Substitutions in a minibinder against a bacterial Fido domain-containing protein

Target, a Fido domain-containing protein: MNEPKWLKHNVVSHVHNLLLAEHGGPAGVRDESLLHSALDRPKNKFSYEPHCSLHEMAAAYTFGIARNHPFVDGNKRTAFVCGALFLELNGFVVTASEADTVVAMESVAAGNLDESQLADWFRSNSVDS

Starting binder: SELEEMKERLYHFFIRMLEAGQKLPEDSSPSEEQLEAIDNETPEQREAAMKRNRKLARKIVKVMEKDLQ

Folding the sequences together gives this model.
């Protein structure tokens, strides 16, 4: 496949700020190194995994941000929105209800949904646009 | 154009993300004041928040525009 359109660090920072403005919570990046690491993971998958899908790279964004916890607050919201934004940029629309999204993200946080299962979730809950 | 079409899709994406009800637990719980503010939000307060959200969505799309070209 062609190289996907990636999320830049400044875009992710704007997404985080936007979600804090609407939903509340303390501002700040807790660890910039962990943020950069999370944003590199999908690019590394693309480079080293010949069968990597867009849904797997979206899951890498979401799982990486949620797991690395780079922000003081808003990590789960930012994690989900970044995965969904990546898919939107690359021709898919996430169709999951808010309720289904909460269940999935709580499962990721609890260690009950791994990255591969999250990729399957994105695949089942998105459509080609 | 393809560029203008993508910008429109992204704008509506961000509006959807902001306007979706938010029940995801985060690292901090809402304060009593935040919960009371939500319960007591006036139509004028909601309209101001929507105007802010539209402005923020346009800003993010503008930041992303050079990457879409």
């Amino acid at each position: 496949m062609n190289e996907p359109k990636w999320l830049k660090h400044n875009v992710v920072s704007h997404v985080h700020n936007l979600l804090l403005a609407e939903h509340g919570g303390p501002a700040g990046v807790r660890d910039e190194s962990l943020l950069h690491s999370a944003l590199d993971r999908p690019k590394n998958k693309f480079s080293y995994e010949p069968h990597c899908s867009l849904h797997e790279m979206a899951a890498a964004y979401t799982f990486g941000i949620a797991r690395n916890h780079p922000f003081v607050d808003g990590n789960k919201r930012t994690a989900f929105v970044c995965g969904a934004l990546f898919l939107e940029l690359n021709g898919f629309v996430v169709t999951a209800s808010e309720a289904d999204t909460v269940v999935a993200m709580e499962s990721v946080a609890a260690g009950n949904l791994d990255e591969s299962q999250l990729a399957d979730w994105f695949r089942s809950n998105s459509v080609d646009s | 154009s393809e560029l203008e079409e993508m910008k429109e899709r992204l704008y509506h994406f961000f509006i959807r993300m902001l306007e979706a009800g938010q029940k995801l637990p985060e690292d901090s719980s809402p304060s009593e004041e935040q919960l009371e503010a939500i319960d007591n939000e006036t139509p004028e307060q909601r309209e101001a928040a929507m105007k802010r959200n539209r402005k923020l969505a346009r800003k993010i799309v503008k930041v992303m525009e050079k990457d879409l070209q």

All structures and outcomes described here are computed predictions, and none has been verified by measurement.

Candidate 1. According to the structural model, Phe13Ile greatly decreases binding to the target. In the starting binder, Phe13 of helix 1 lies against the target's Val81, Ala84, Leu85 and Glu88. With isoleucine the complex cannot be placed reliably, so the new contacts are unknown. A shorter, branched side chain may fail to cover this mostly nonpolar patch. The starting design remains the current lead.

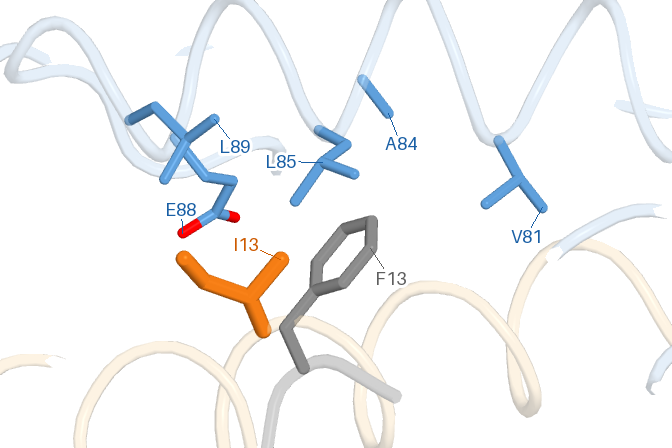
Phe13Ile near the target's Val81, Ala84, Leu85 and Glu88, with the old side chain gray, the new one orange and target residues blue. Here and below, any dashes link polar atoms that lie close in one sampled model; the text follows the consensus of the predictions, so the two can differ.

Candidate 2. The likely effect of Met17Leu is that binding gets much weaker. Met17, in binder helix 1, touches the target's Phe80 and Val81. Leucine keeps Val81 but trades Phe80 for the target's Leu19, and the binder loop loses contacts with the target's His69, Met105 and Glu106. Methionine's long, flexible chain probably fits where a branched one cannot. Met17 stays.

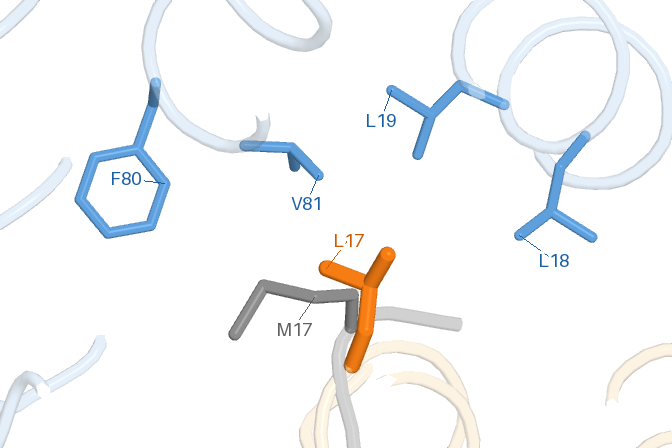
Met17Leu beside the target's Leu19, Phe80 and Val81.

Candidate 3. With Met6Tyr in place, the binder plausibly binds about the same. Met6, in helix 1, only grazes the target's Glu88 and Leu89, and tyrosine only grazes its Lys5 and Leu89. The ring seems to find little to rest on at this edge of the interface. The current lead is unchanged.

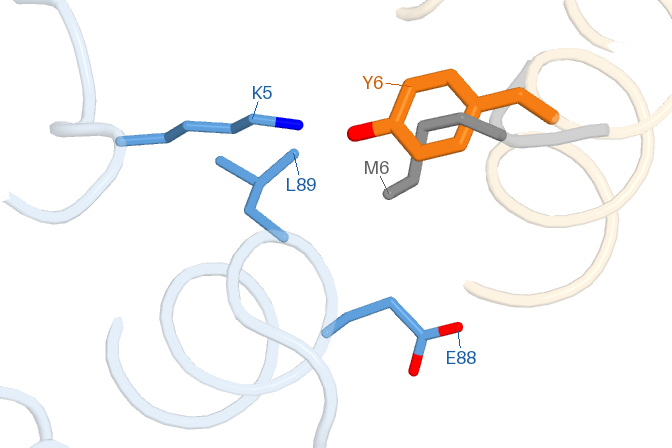
Met6Tyr near the target's Lys5, Glu88 and Leu89.

Candidate 4. The predicted effect of Asp27His is unfavorable for binding. In the binder loop, Asp27 hydrogen-bonds to the target's His69 and Asn75 and, through its backbone, to the target's Asp73. Histidine removes a negative charge near Asp73 but loses these bonds, and the binder's Ser28 also lets go of Asp73. The polar network apparently outweighs any repulsion, and Asp27 is retained.

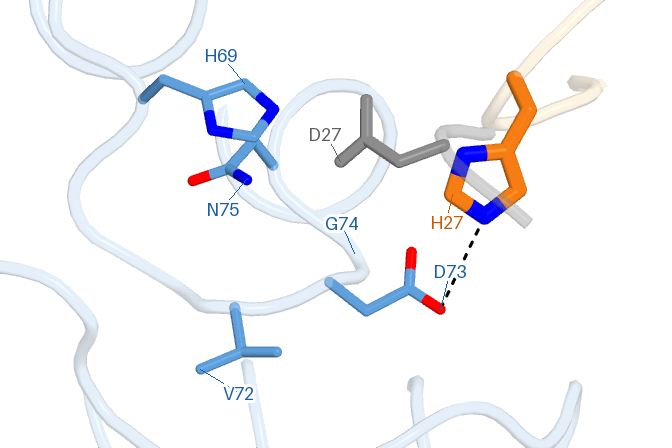
Asp27His with the target's His69, Asp73 and Asn75.

Candidate 5. The Gln22Arg variant is expected to bind the target better. Gln22, at the end of binder helix 1, rests against the target's His23. Arginine keeps that contact and adds a hydrogen bond from its backbone to the target's Arg77. Since any residue has that backbone, the side chain may help indirectly, by positioning the start of the loop. This candidate becomes the current lead.

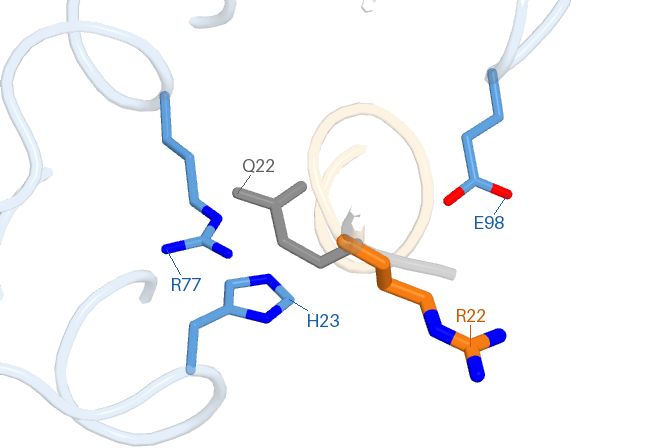
Gln22Arg among the target's His23, Arg77 and Glu98.

Candidate 6. When Arg16Val is introduced, the modelled complex is much weaker. Arg16, in binder helix 1, forms a salt bridge with the target's Glu88, whereas valine makes no lasting contact. Binder helix 3 also loses contacts with the target's Ala21 and Glu22. Both the missing charge and valine's poor fit to helices could contribute. Arg16 stays.

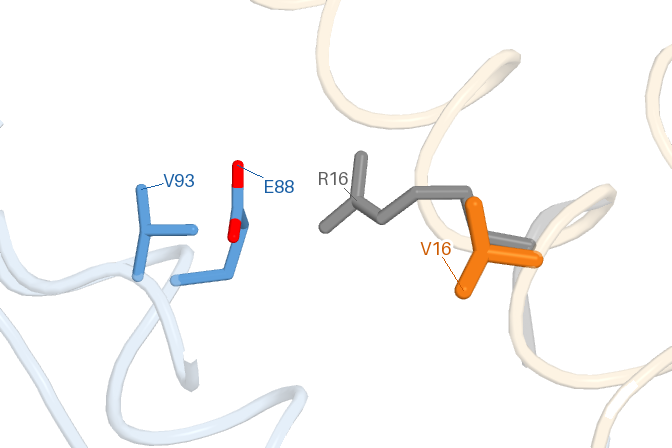
Arg16Val near the target's Glu88 and Val93.

Candidate 7. According to the structural model, Glu26Gln decreases binding. The binder loop's Glu26 lies against the target's Arg77, close to its like-charged Asp73. Glutamine is similar in size but neutral, and only brushes these residues. The site seems to prefer a negative charge despite Asp73, so Glu26 is kept.

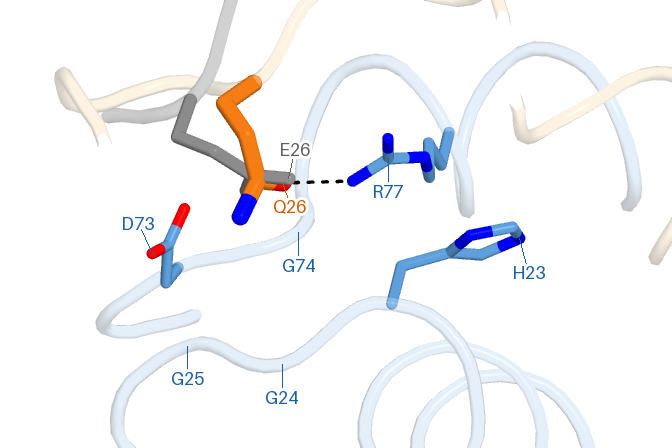
Glu26Gln near the target's Asp73, Gly74 and Arg77.

Candidate 8. The likely effect of Leu24Ile is that binding gets stronger. Both residues at this binder loop position nestle against the target's Lys76, Arg77 and Val102 and make a backbone hydrogen bond to Arg77. Isoleucine gives up the target's Met105, while the binder's Ser29 gains hydrogen bonds to the target's Arg77 and His23 backbone. Branching near the backbone may settle the loop into a better shape, even though the binder's Asp27 leaves the target's His69. The current lead now carries Gln22Arg/Leu24Ile.

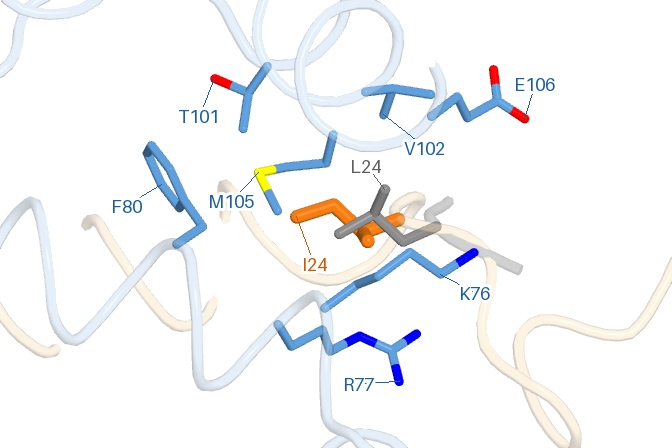
Leu24Ile with the target's Lys76, Arg77, Val102 and Met105.

Candidate 9. With Arg22Gln in place, the binder plausibly binds about as well as the current lead. This reversal removes Arg22's backbone bond to the target's Arg77 and a salt bridge it now makes with the target's Glu98. Glutamine touches the target's Glu22 instead, and the binder's Arg16 trades the target's Glu88 for the backbone of its Val94. Arginine's earlier advantage thus seems to fade once Ile24 is present, but Arg22 is carried forward.

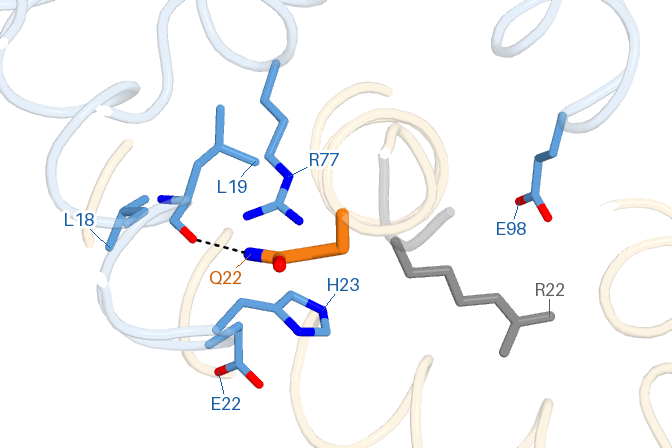
Arg22Gln near the target's Glu22, Arg77 and Glu98.

Candidate 10. The predicted effect of Leu56Arg is strongly unfavorable. Leu56, in binder helix 3, sits against the target's Leu18, Ala21 and Glu22. Arginine keeps these contacts and adds a salt bridge to Glu22 and a hydrogen bond to the Ala21 backbone, though the binder's Arg22 loses the target's Glu98. The contacts do not explain so large a loss; partly burying a charge may be costly. Leu56 stays.

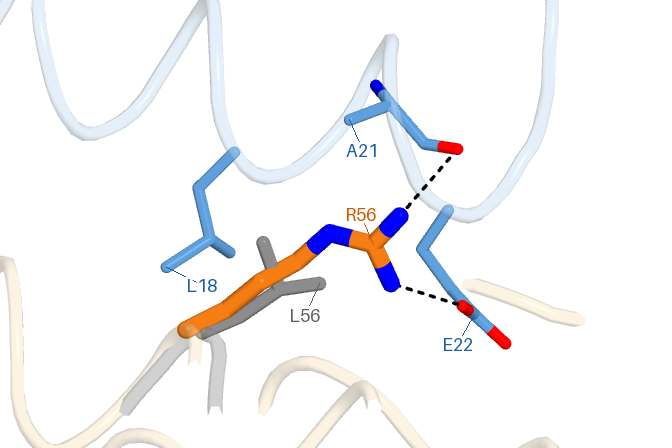
Leu56Arg against the target's Leu18, Ala21 and Glu22.

Candidate 11. The Lys23Glu variant is expected to bind far worse. Lys23, in the binder loop, lies against the target's Glu98, so glutamate puts like charges side by side. The binder's Arg22 also loses its bonds to the target's Arg77 and Glu98. Repulsion probably unsettles this stretch, and Lys23 is retained.

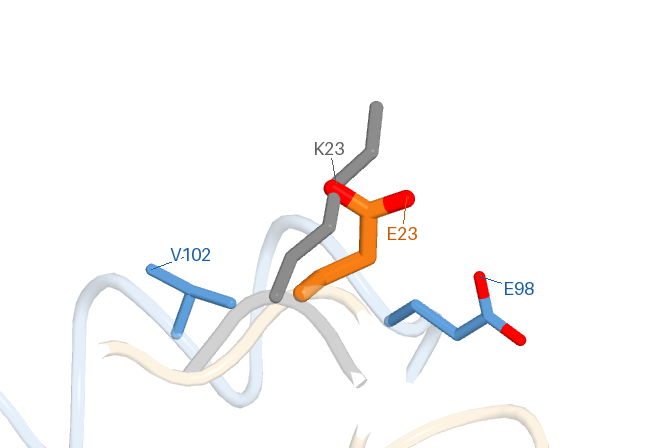
Lys23Glu beside the target's Glu98 and Val102.

Candidate 12. When Phe13Lys is introduced, the modelled complex is much weaker. Lysine forms a salt bridge and a hydrogen bond with the target's Glu88 but abandons its Val81, Ala84 and Leu85. The binder's Arg9 and Leu10 lose their target contacts too. A charge pair appears to be a poor exchange for the ring's nonpolar coverage. The current lead keeps Phe13.

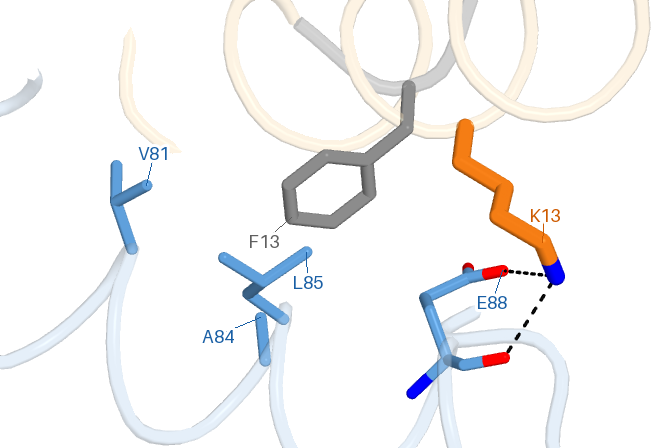
Phe13Lys with the target's Val81, Ala84, Leu85 and Glu88.

Candidate 13. According to the structural model, Glu26Asp leaves binding essentially unaffected. Like glutamate, aspartate hydrogen-bonds to the backbone of the target's Asn75, Lys76 and Arg77, and it also forms a salt bridge with Arg77. Such a run of backbone NH groups is a classic site for an anion. Taken with Glu26Gln, this suggests that charge matters more than length. Glu26 stays.

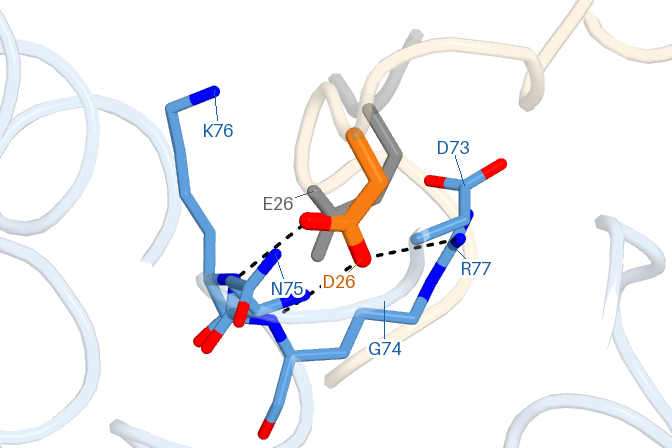
Glu26Asp against the target's Gly74, Asn75, Lys76 and Arg77.

Candidate 14. The likely effect of Leu10Phe is that binding gets weaker. Leu10, in binder helix 1, touches the target's Leu89, and phenylalanine reaches its Leu85 and Glu88 as well. Farther along, the binder's Arg22 loses its bonds to the target's Arg77 and Glu98. The added contact gives no clear reason for the decline, though the bulk may nudge the helix. Leu10 is kept.

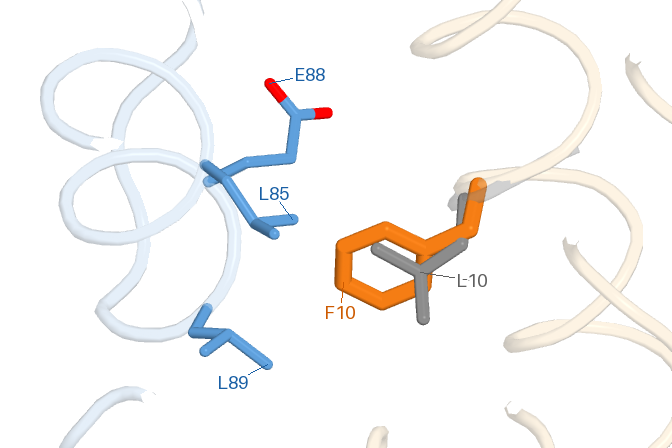
Leu10Phe near the target's Leu85, Glu88 and Leu89.

Candidate 15. With Phe13Ile in place, this time on the current lead, the binder plausibly binds far worse. Isoleucine retains only the target's Glu88, the binder shifts position, and its Arg9 and Leu10 lose their contacts. Neither a branched hydrophobe nor a lysine replaces the ring, suggesting that its broad shape helps seat helix 1. Phe13 stays.

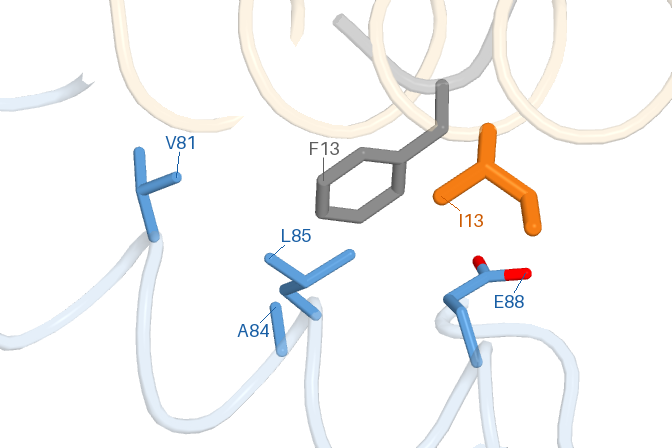
Phe13Ile with the target's Val81, Ala84, Leu85 and Glu88.

Candidate 16. The predicted effect of Met6Leu is neutral for binding. Methionine skims the target's Lys5 and Leu89, and leucine skims only Leu89. As with tyrosine, the position seems too peripheral to matter much. The current lead is unchanged.

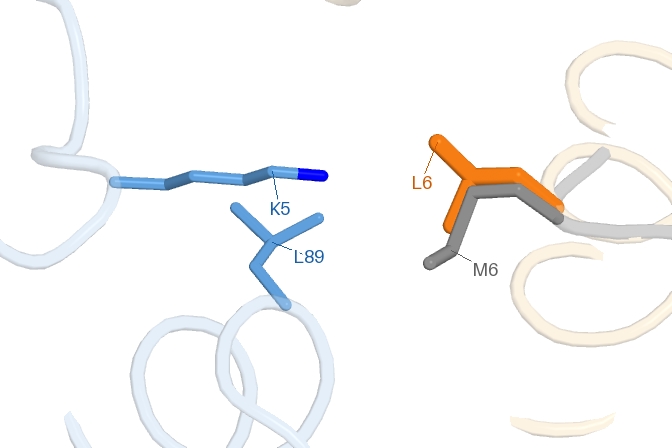
Met6Leu near the target's Lys5 and Leu89.

The best design overall is candidate 8, carrying Gln22Arg/Leu24Ile. It has a confidently modelled interface and is predicted to bind far better than the starting design.

Final binder: SELEEMKERLYHFFIRMLEAGRKIPEDSSPSEEQLEAIDNETPEQREAAMKRNRKLARKIVKVMEKDLQ

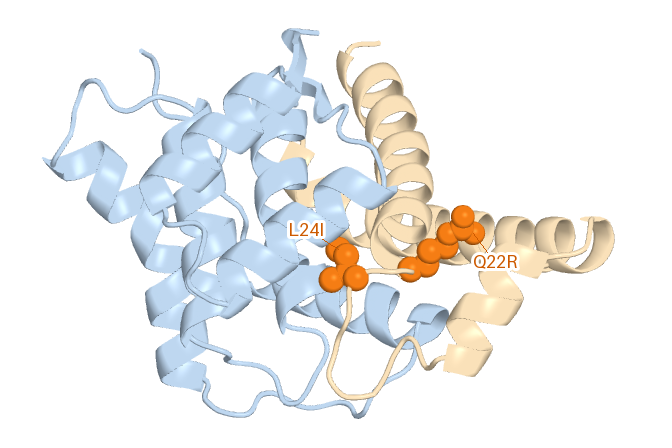
The whole final complex, with the target pale blue, the binder pale orange and the side chains changed by Gln22Arg/Leu24Ile as orange spheres.

The predictions favor a binder that covers the target's nonpolar helical face with closely fitting side chains: phenylalanine at binder position 13, methionine at 17, and leucine at 10 and 56. The binder's Phe14, Leu18, Ile60, Val63 and Met64 extend this surface but are untested. Arginine is preferred to valine at 16, near the target's Glu88, while position 6 is tolerant.

In the binder loop, the predictions favor isoleucine at 24, against the target's Lys76, Arg77 and Val102. They also favor either acid at 26, facing the backbone of target residues 75 to 77, with aspartate at 27 and lysine at 23. Arginine at 22 helps initially, though glutamine does about as well alongside Ile24. The changes to avoid are a positive charge at 13 or 56, branched replacements at 13 or 17, a bulky ring at 10, an acid facing the target's Glu98, and removal of the loop's acids at 26 and 27.